Substitutions in a minibinder against a bacterial decarboxylase

The binder covered a helical surface on bacterial 2-oxo-4-hydroxy-4-carboxy-5-ureidoimidazoline decarboxylase. There, a patch of alanine, valine, isoleucine and leucine side chains lay among arginines, a glutamine, a histidine and an aspartate. All structures and outcomes here reflect how a structure prediction model saw the interface, and none was measured in a lab.

Target sequence: MKLQQFNQASAAEARTLIAHCVALEDWITALVAQRPYHTVERLLQRSDALARQWEGAVLSQALSAHPRIGERGQGRGKEVQLSAGEQSGVNADDDRLKQALHVGNIAYERRFGRVFLIRAKGRSGEEILAELHRRLDNDAQQEQQEALAQLREITLLRLKETFR

Starting binder, 87 residues: STAKELYELVEFLAKELGIKDRKDEDILMWLIKLFVRRAKNNGGKVTKSLFEDFIYVLEKVFKKDEKELKKLFKKIAILFKNFLKKN

Predicted complex (target, then binder):
């Protein structure tokens, strides 16, 4: 998508063009309201600056449709399609890895009350499992900060791909 | 050895839970290793919260009734603590 299309769209249309990056209305609204952006780089910088203001309260909202790592979401929604592409490095046919991720996801959700969130693109399934085990040892505050950092990475990646 | 005692704990729980499938035994092994690691990182202590998390994950993963698992609580807790003292 061209940056000029985003800059010149109505506010309502512009929101629909970026809503897939993260399900956070305040971020979407602020990014749209600060148009125009002279370059994609400036758009990405502003996106990142807004995302660095996120606090733990946004995690439950942002994660409402996010599928678990190693488990494909059901249906044909845009979140399901994006997540499948982002997890393309995870071998879904590796039964050992799939089972370990299943147990880890349940343990993580029990401990922290939310879905385990990691930027999966560019990571192997083994790297994801290692991070899951490491982050299970975090205290609640540290894990909240790591989850927010991963949400920022995912959001930025999706925004970059939108304006490629 | 640590491996022998871990395997014995897995065999006990598999038997008590009626788990005979090799893949389900492997899942149980991963679960036990995960919670053993968390206990070791907490000074080797099995807190009430940690043990409740372990039981919750067992229930969810193996679709067992919480009341059924509560009958085994004392045995599981003793075995878990004994394993941690030796390893």
């Amino acid at each position: 998508m061209k940056l000029q299309q985003f800059n010149q769209a109505s506010a309502a249309e512009a929101r629909t063009l970026i809503a897939h990056c993260v399900a956070l209305e305040d971020w979407i609204t602020a990014l749209v309201a600060q148009r125009p952006y002279h370059t994609v780089e400036r758009l990405l910088q502003r996106s990142d600056a807004l995302a660095r203001q996120w606090e733990g309260a946004v995690l439950s909202q942002a994660l409402s449709a996010h599928p678990r790592i190693g488990e494909r979401g059901q249906g044909r929604g845009k979140e399901v399609q994006l997540s499948a592409g982002e997890q393309s490095g995870v071998n879904a046919d590796d039964d050992r890895l799939k089972q370990a991720l299943h147990v880890g996801n349940i343990a993580y959700e029990r401990r922290f009350g939310r879905v385990f969130l990691i930027r999966a693109k560019g990571r192997s399934g083994e790297e994801i499992l290692a991070e899951l085990h490491r982050r299970l040892d975090n205290d609640a505050q540290q894990e909240q900060q790591e989850a927010l950092a991963q949400l920022r990475e995912i959001t930025l990646l999706r925004l970059k791909e939108t304006f490629r | 050895s640590t491996a022998k005692e871990l395997y014995e704990l897995v065999e006990f729980l598999a038997k008590e839970l009626g788990i005979k499938d090799r893949k389900d035994e492997d899942i149980l092994m991963w679960l036990i290793k995960l919670f053993v690691r968390r206990a070791k990182n907490n000074g080797g202590k099995v807190t009430k919260s940690l043990f409740e998390d372990f039981i919750y994950v067992l229930e969810k993963v193996f679709k067992k009734d919480e009341k059924e698992l509560k009958k085994l609580f004392k045995k599981i807790a003793i075995l878990f603590k004994n394993f941690l003292k030796k390893n």

On the binder's second helix, I27, W30, L31 and F35 rested against target Q99, A100, V103 and A107, respectively, while L34, R37 and N41 covered the target's H133, L136 and D137. On its third helix, D53, Y56, V57 and K60 faced target I106, A107 and R110. Each design was made from the parent sequence, meaning the best one so far, and all substitutions were in the binder.

Design 1 was K23Y/R37M/R38K. K23 had grazed target Q99, and R38 had sat near the like charge of target R111. R37 had lain against target H133, hydrogen bonded to its backbone and formed a salt bridge with target D137. The design came out far behind in the prediction, with no reliable placement on the target. Losing the polar contacts of R37 was a plausible cause, though that substitution was not isolated.

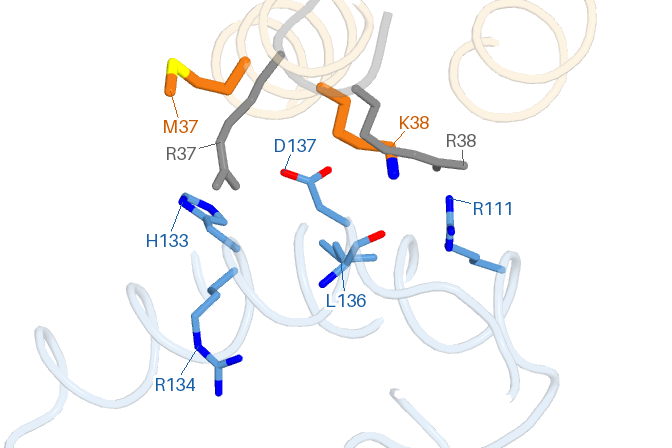
R38K and R37M near target R111, H133 and D137, with old side chains gray, new ones orange and target residues blue. The close-ups each come from a single predicted structure, whose polar contacts are dashed; the text counts only contacts that most of the models share.

Design 2, N41S/K60A/V61F, changed a hydrogen bond partner of target D137 (N41), a residue resting on target I106 (K60) and one brushing target V103 and I106 (V61). It was predicted to bind far worse. The model could not settle on an arrangement, perhaps because serine and alanine were too short or phenylalanine too bulky.

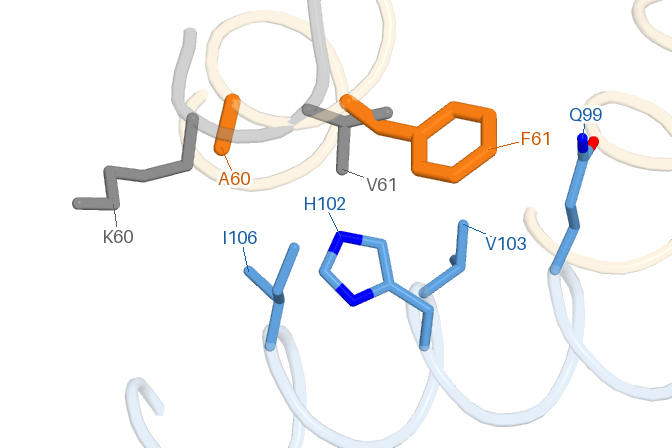
V61F and K60A beside target Q99, H102, V103 and I106.

Design 3 carried E52S/D53N/V61I. E52 had just reached target R110, D53 had formed a salt bridge with it, and V61 had skimmed target V103 and I106. The modelled interaction stayed about the same, and the parent sequence was kept. S52 made no lasting contact, N53 rested on target A107, and I61 sat more fully against target V103 and I106. The added nonpolar contact may have offset the lost salt bridge.

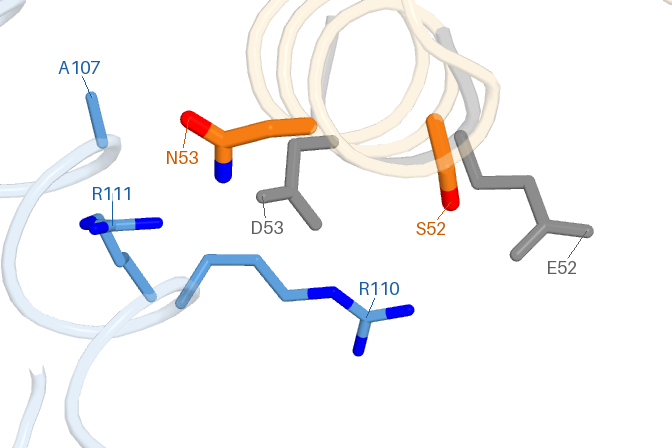
D53N and E52S with target A107, R110 and R111.

In design 4, R38K/N41L/E52K replaced the arginine near target R111, the asparagine bonded to target D137 and the glutamate at the edge of target R110. This was a much poorer predicted binder, lacking a dependable pose. Leucine could not keep the hydrogen bond, and K52 may have been repelled by the target's arginines.

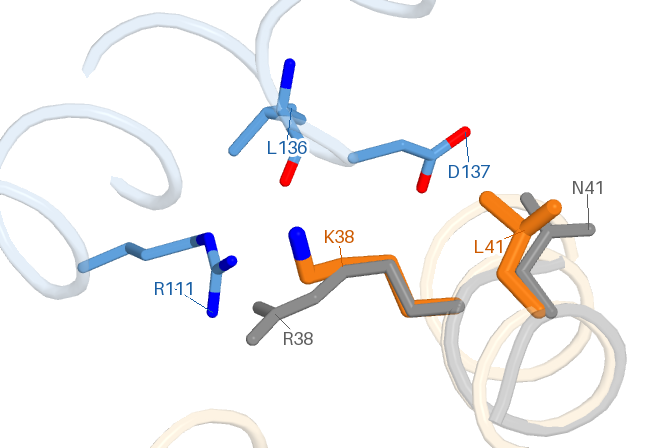
R38K and N41L, overlaid on the parent's pose, with target R111, L136 and D137.

Design 5 was D26E/Y56E/V61Y. Y56 had leaned on target R110, while D26 had lightly touched target Q99, as V61 had target V103 and I106. The modelled interaction got much weaker, and no trustworthy complex emerged. Removing the ring at position 56 or crowding position 61 could each have contributed.

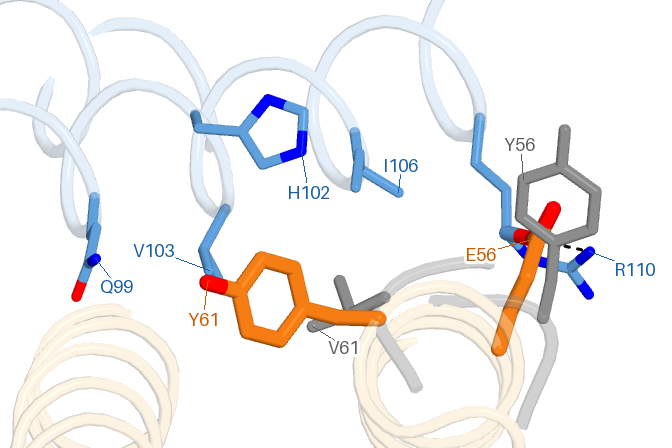
V61Y and Y56E near target V103, I106 and R110.

Design 6 made the single substitution K33I, at a second-helix position with no consistent target contact. It came out ahead in the prediction and became the parent sequence. I33 made no consistent contact either, and R37 lost its hydrogen bond to the backbone of target H133, so the contacts did not explain the gain.

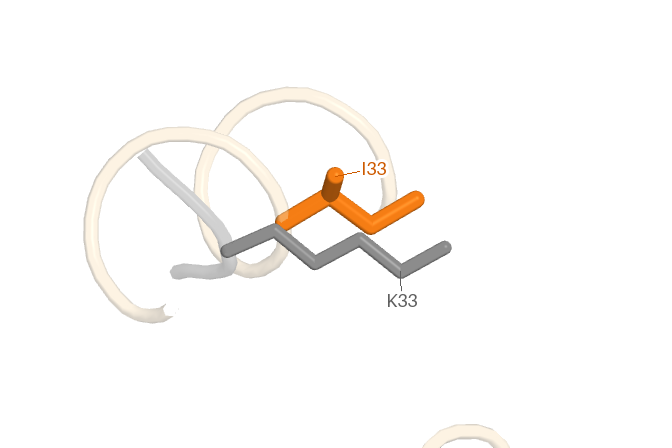
K33I, with no target residue close enough to be drawn.

Design 7, R38S/E52A/V57I, altered the neighbors of target R111 and R110 along with V57, which had nestled against target I106 and A107. It was predicted to bind much worse than the new parent sequence, and its placement was uncertain. The larger isoleucine may have fitted poorly, or the loss of R38 may have mattered.

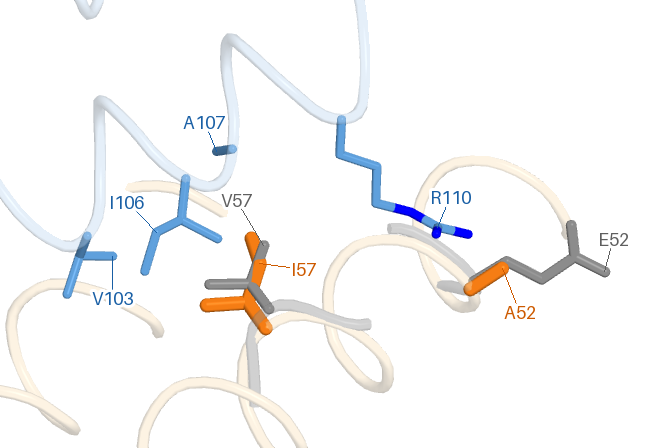
V57I and E52A beside target V103, I106, A107 and R110.

Design 8 was Y56L alone, replacing the tyrosine that lay against target R110. It fell far behind in the prediction, and the binder had no clear docking position. A flat aromatic ring can lie along an arginine side chain, an interaction that probably neither leucine nor the earlier glutamate reproduced.

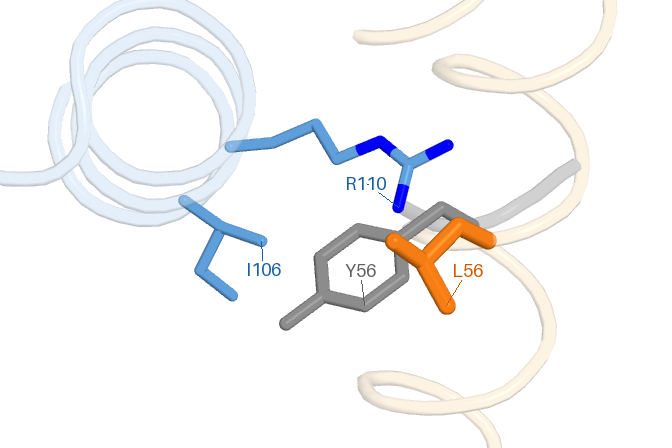
Y56L, overlaid on the parent's pose, with target I106 and R110.

Design 9, R38V, removed the positive charge close to target R111. The result was a far poorer predicted binder that could not be placed with confidence. Despite the apparent repulsion, arginine seemed to supply something useful, perhaps reach or hydrogen bonding, which also fitted the earlier designs with lysine or serine here.

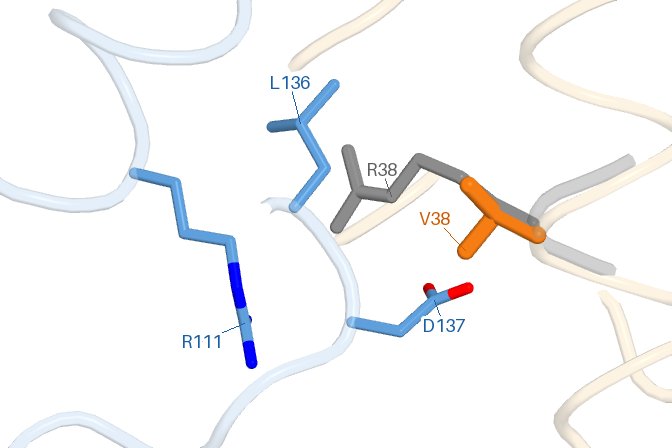
R38V, overlaid on the parent's pose, with target R111, L136 and D137.

Design 10 introduced D26L, where the aspartate had made glancing contact with target R96 and Q99. The modelled interaction got weaker. L26 found no stable partner, suggesting that a negative charge near target R96 suited this edge better than a nonpolar group.

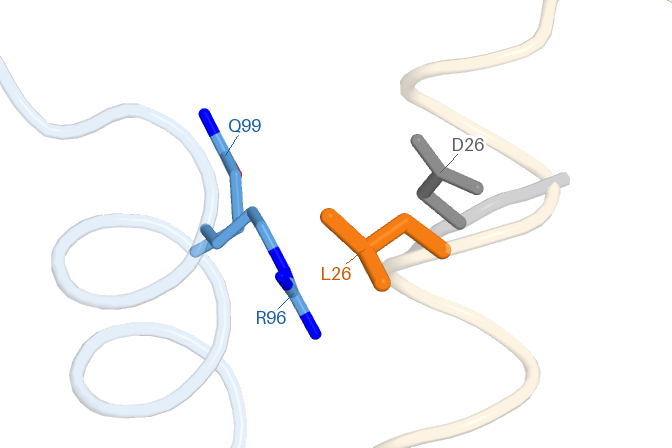
D26L with target R96 and Q99.

Design 11 was L31I, at the leucine resting on target V103. It was predicted to bind better, so L31I joined K33I in the parent sequence. I31 still met target V103, and R38 gained a salt bridge with target D137. The different branching may have shifted how the second helix sat.

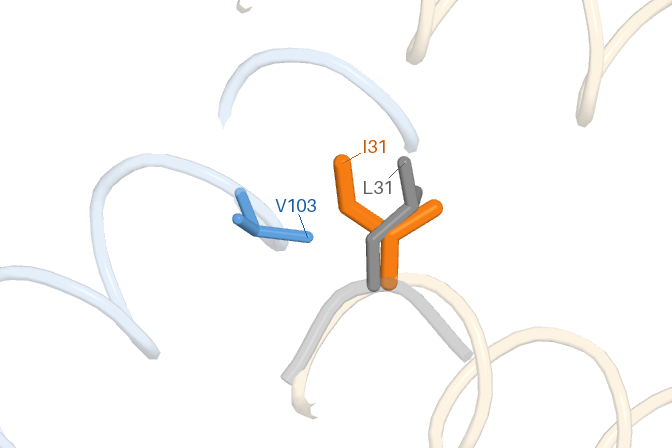
L31I beside target V103.

Design 12 applied N41L on its own to the asparagine hydrogen bonded to target D137. It came out far behind in the prediction. L41 pressed against the aspartate without bonding to it. Elsewhere, R38 lost its salt bridge and F35 left target A107, although V61 settled onto target V103. Covering a carboxylate with a nonpolar side chain was probably costly.

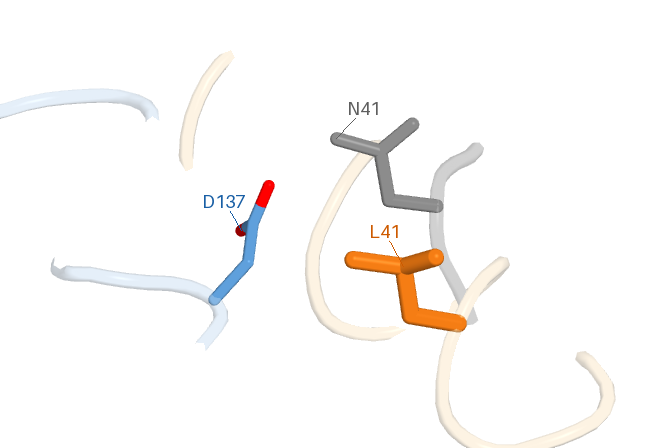
N41L beside target D137.

Design 13 combined W30L/R38Y/Y56E. W30 had covered target Q99 and A100, R38 had paired with target D137 near R111, and Y56 had contacted target I106 and R110. The modelled interaction became far weaker, leaving no credible pose. Positions 38 and 56 had each been sensitive alone, so little could be inferred about W30L.

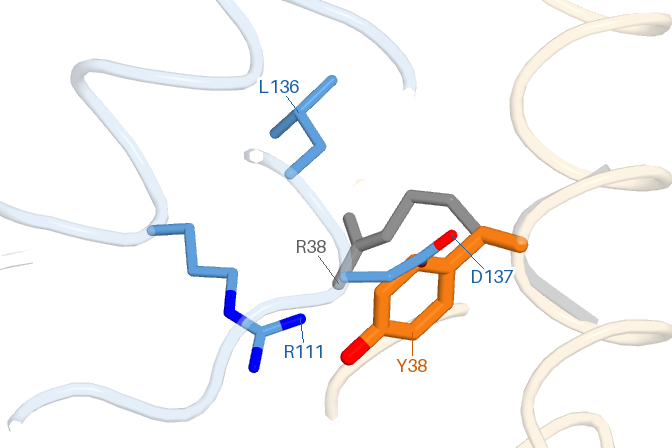
R38Y, overlaid on the parent's pose, with target R111, L136 and D137.

Design 14, K23T, shortened a lysine that had only grazed target Q99. It was a poorer predicted binder. T23 grazed the same residue, and the contacts offered no explanation.

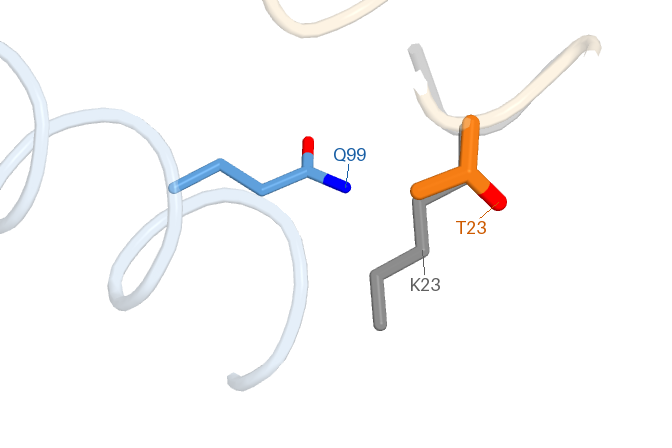
K23T with target Q99.

Design 15 was N41K, again replacing the amide bonded to target D137. It was predicted to bind worse. K41 formed its own salt bridge with that aspartate, but the one from R38 disappeared, as did the contact of F35 with target A107. Lysine's charge may explain why it cost less than leucine, while the compact asparagine apparently fitted better than either.

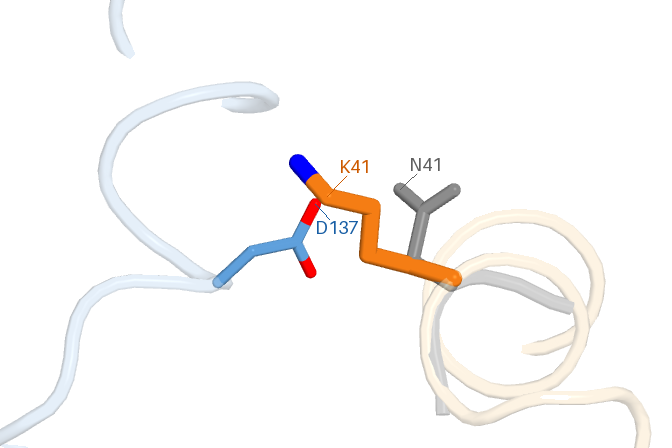
N41K beside target D137.

Design 16 carried E5R/W30F/L34I. E5, on the first helix, had made no regular target contact. W30 had lain over target Q99 and A100, and L34 against target H133 and L136. The modelled interaction got stronger, and all three substitutions entered the parent sequence. R5 stayed off the interface, while F30 kept the old contacts and added target R96 and V103, and I34 likewise added target V103 and A107. The R38 salt bridge and the F35 contact with target A107 were lost, so neither seemed essential. Broader packing around target V103 was a likely reason for the gain, but no single substitution could be credited.

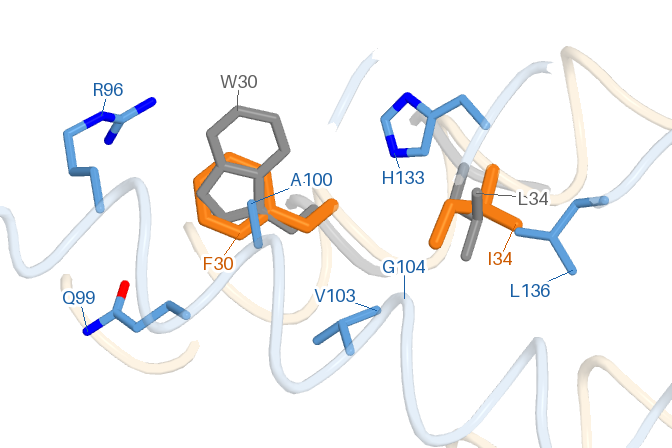
L34I and W30F among target R96, Q99, A100, V103, H133 and L136.

Design 17, E8K, reversed a first-helix charge that had no persistent contact with the target. It came out about level in the prediction and was not carried forward. K8 also stayed off the interface, which probably explained the lack of effect.

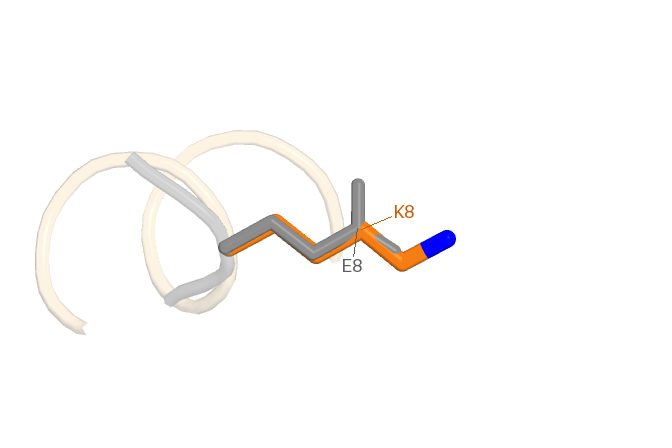
E8K, with no target residue close enough to be drawn.

The best overall was design 16, which differed from the start by E5R/W30F/L31I/K33I/L34I. It was a far better predicted binder than the starting sequence, and its interface was modelled with confidence.

Final binder: STAKRLYELVEFLAKELGIKDRKDEDILMFIIIIFVRRAKNNGGKVTKSLFEDFIYVLEKVFKKDEKELKKLFKKIAILFKNFLKKN

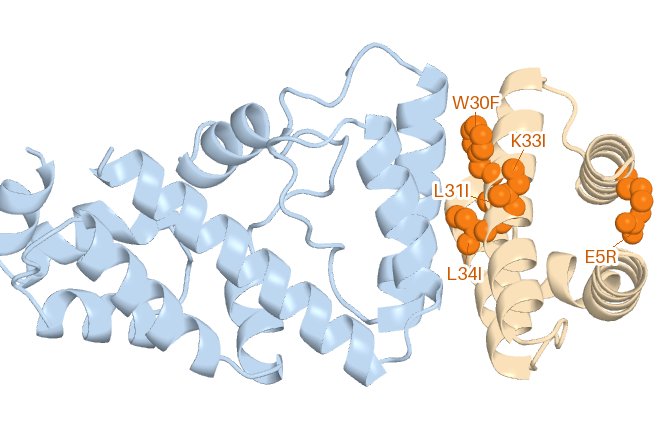
The whole final complex, with the target pale blue, the binder pale orange and side chains that differ from the start as orange spheres.

The predictions favored a nonpolar center on the binder. F30, I31 and I34 gathered around target V103, with I34 also reaching target A107, H133 and L136, and V57 covering target I106 and A107. Isoleucine was also preferred to lysine at position 33, for reasons the contacts did not reveal. Around this center, they favored an aromatic Y56 against target R110, a compact hydrogen bond donor, N41, at target D137, and an acidic D26, which ended in a salt bridge with target R96. The long basic side chains of K23, at target Q99, and R38, beside target R111, were also worth keeping. R37 and D53 retained salt bridges to target D137 and R110, respectively, though neither was tested alone, and D53 was replaced without net cost in one combination.

The changes to avoid, according to the predictions, were leucine at positions 26, 41 or 56, lysine at 41, threonine at 23, and removal of R38 merely because it sat near a like charge. Aromatic residues at 61 remained suspect, having appeared only in combinations that were predicted to bind far worse.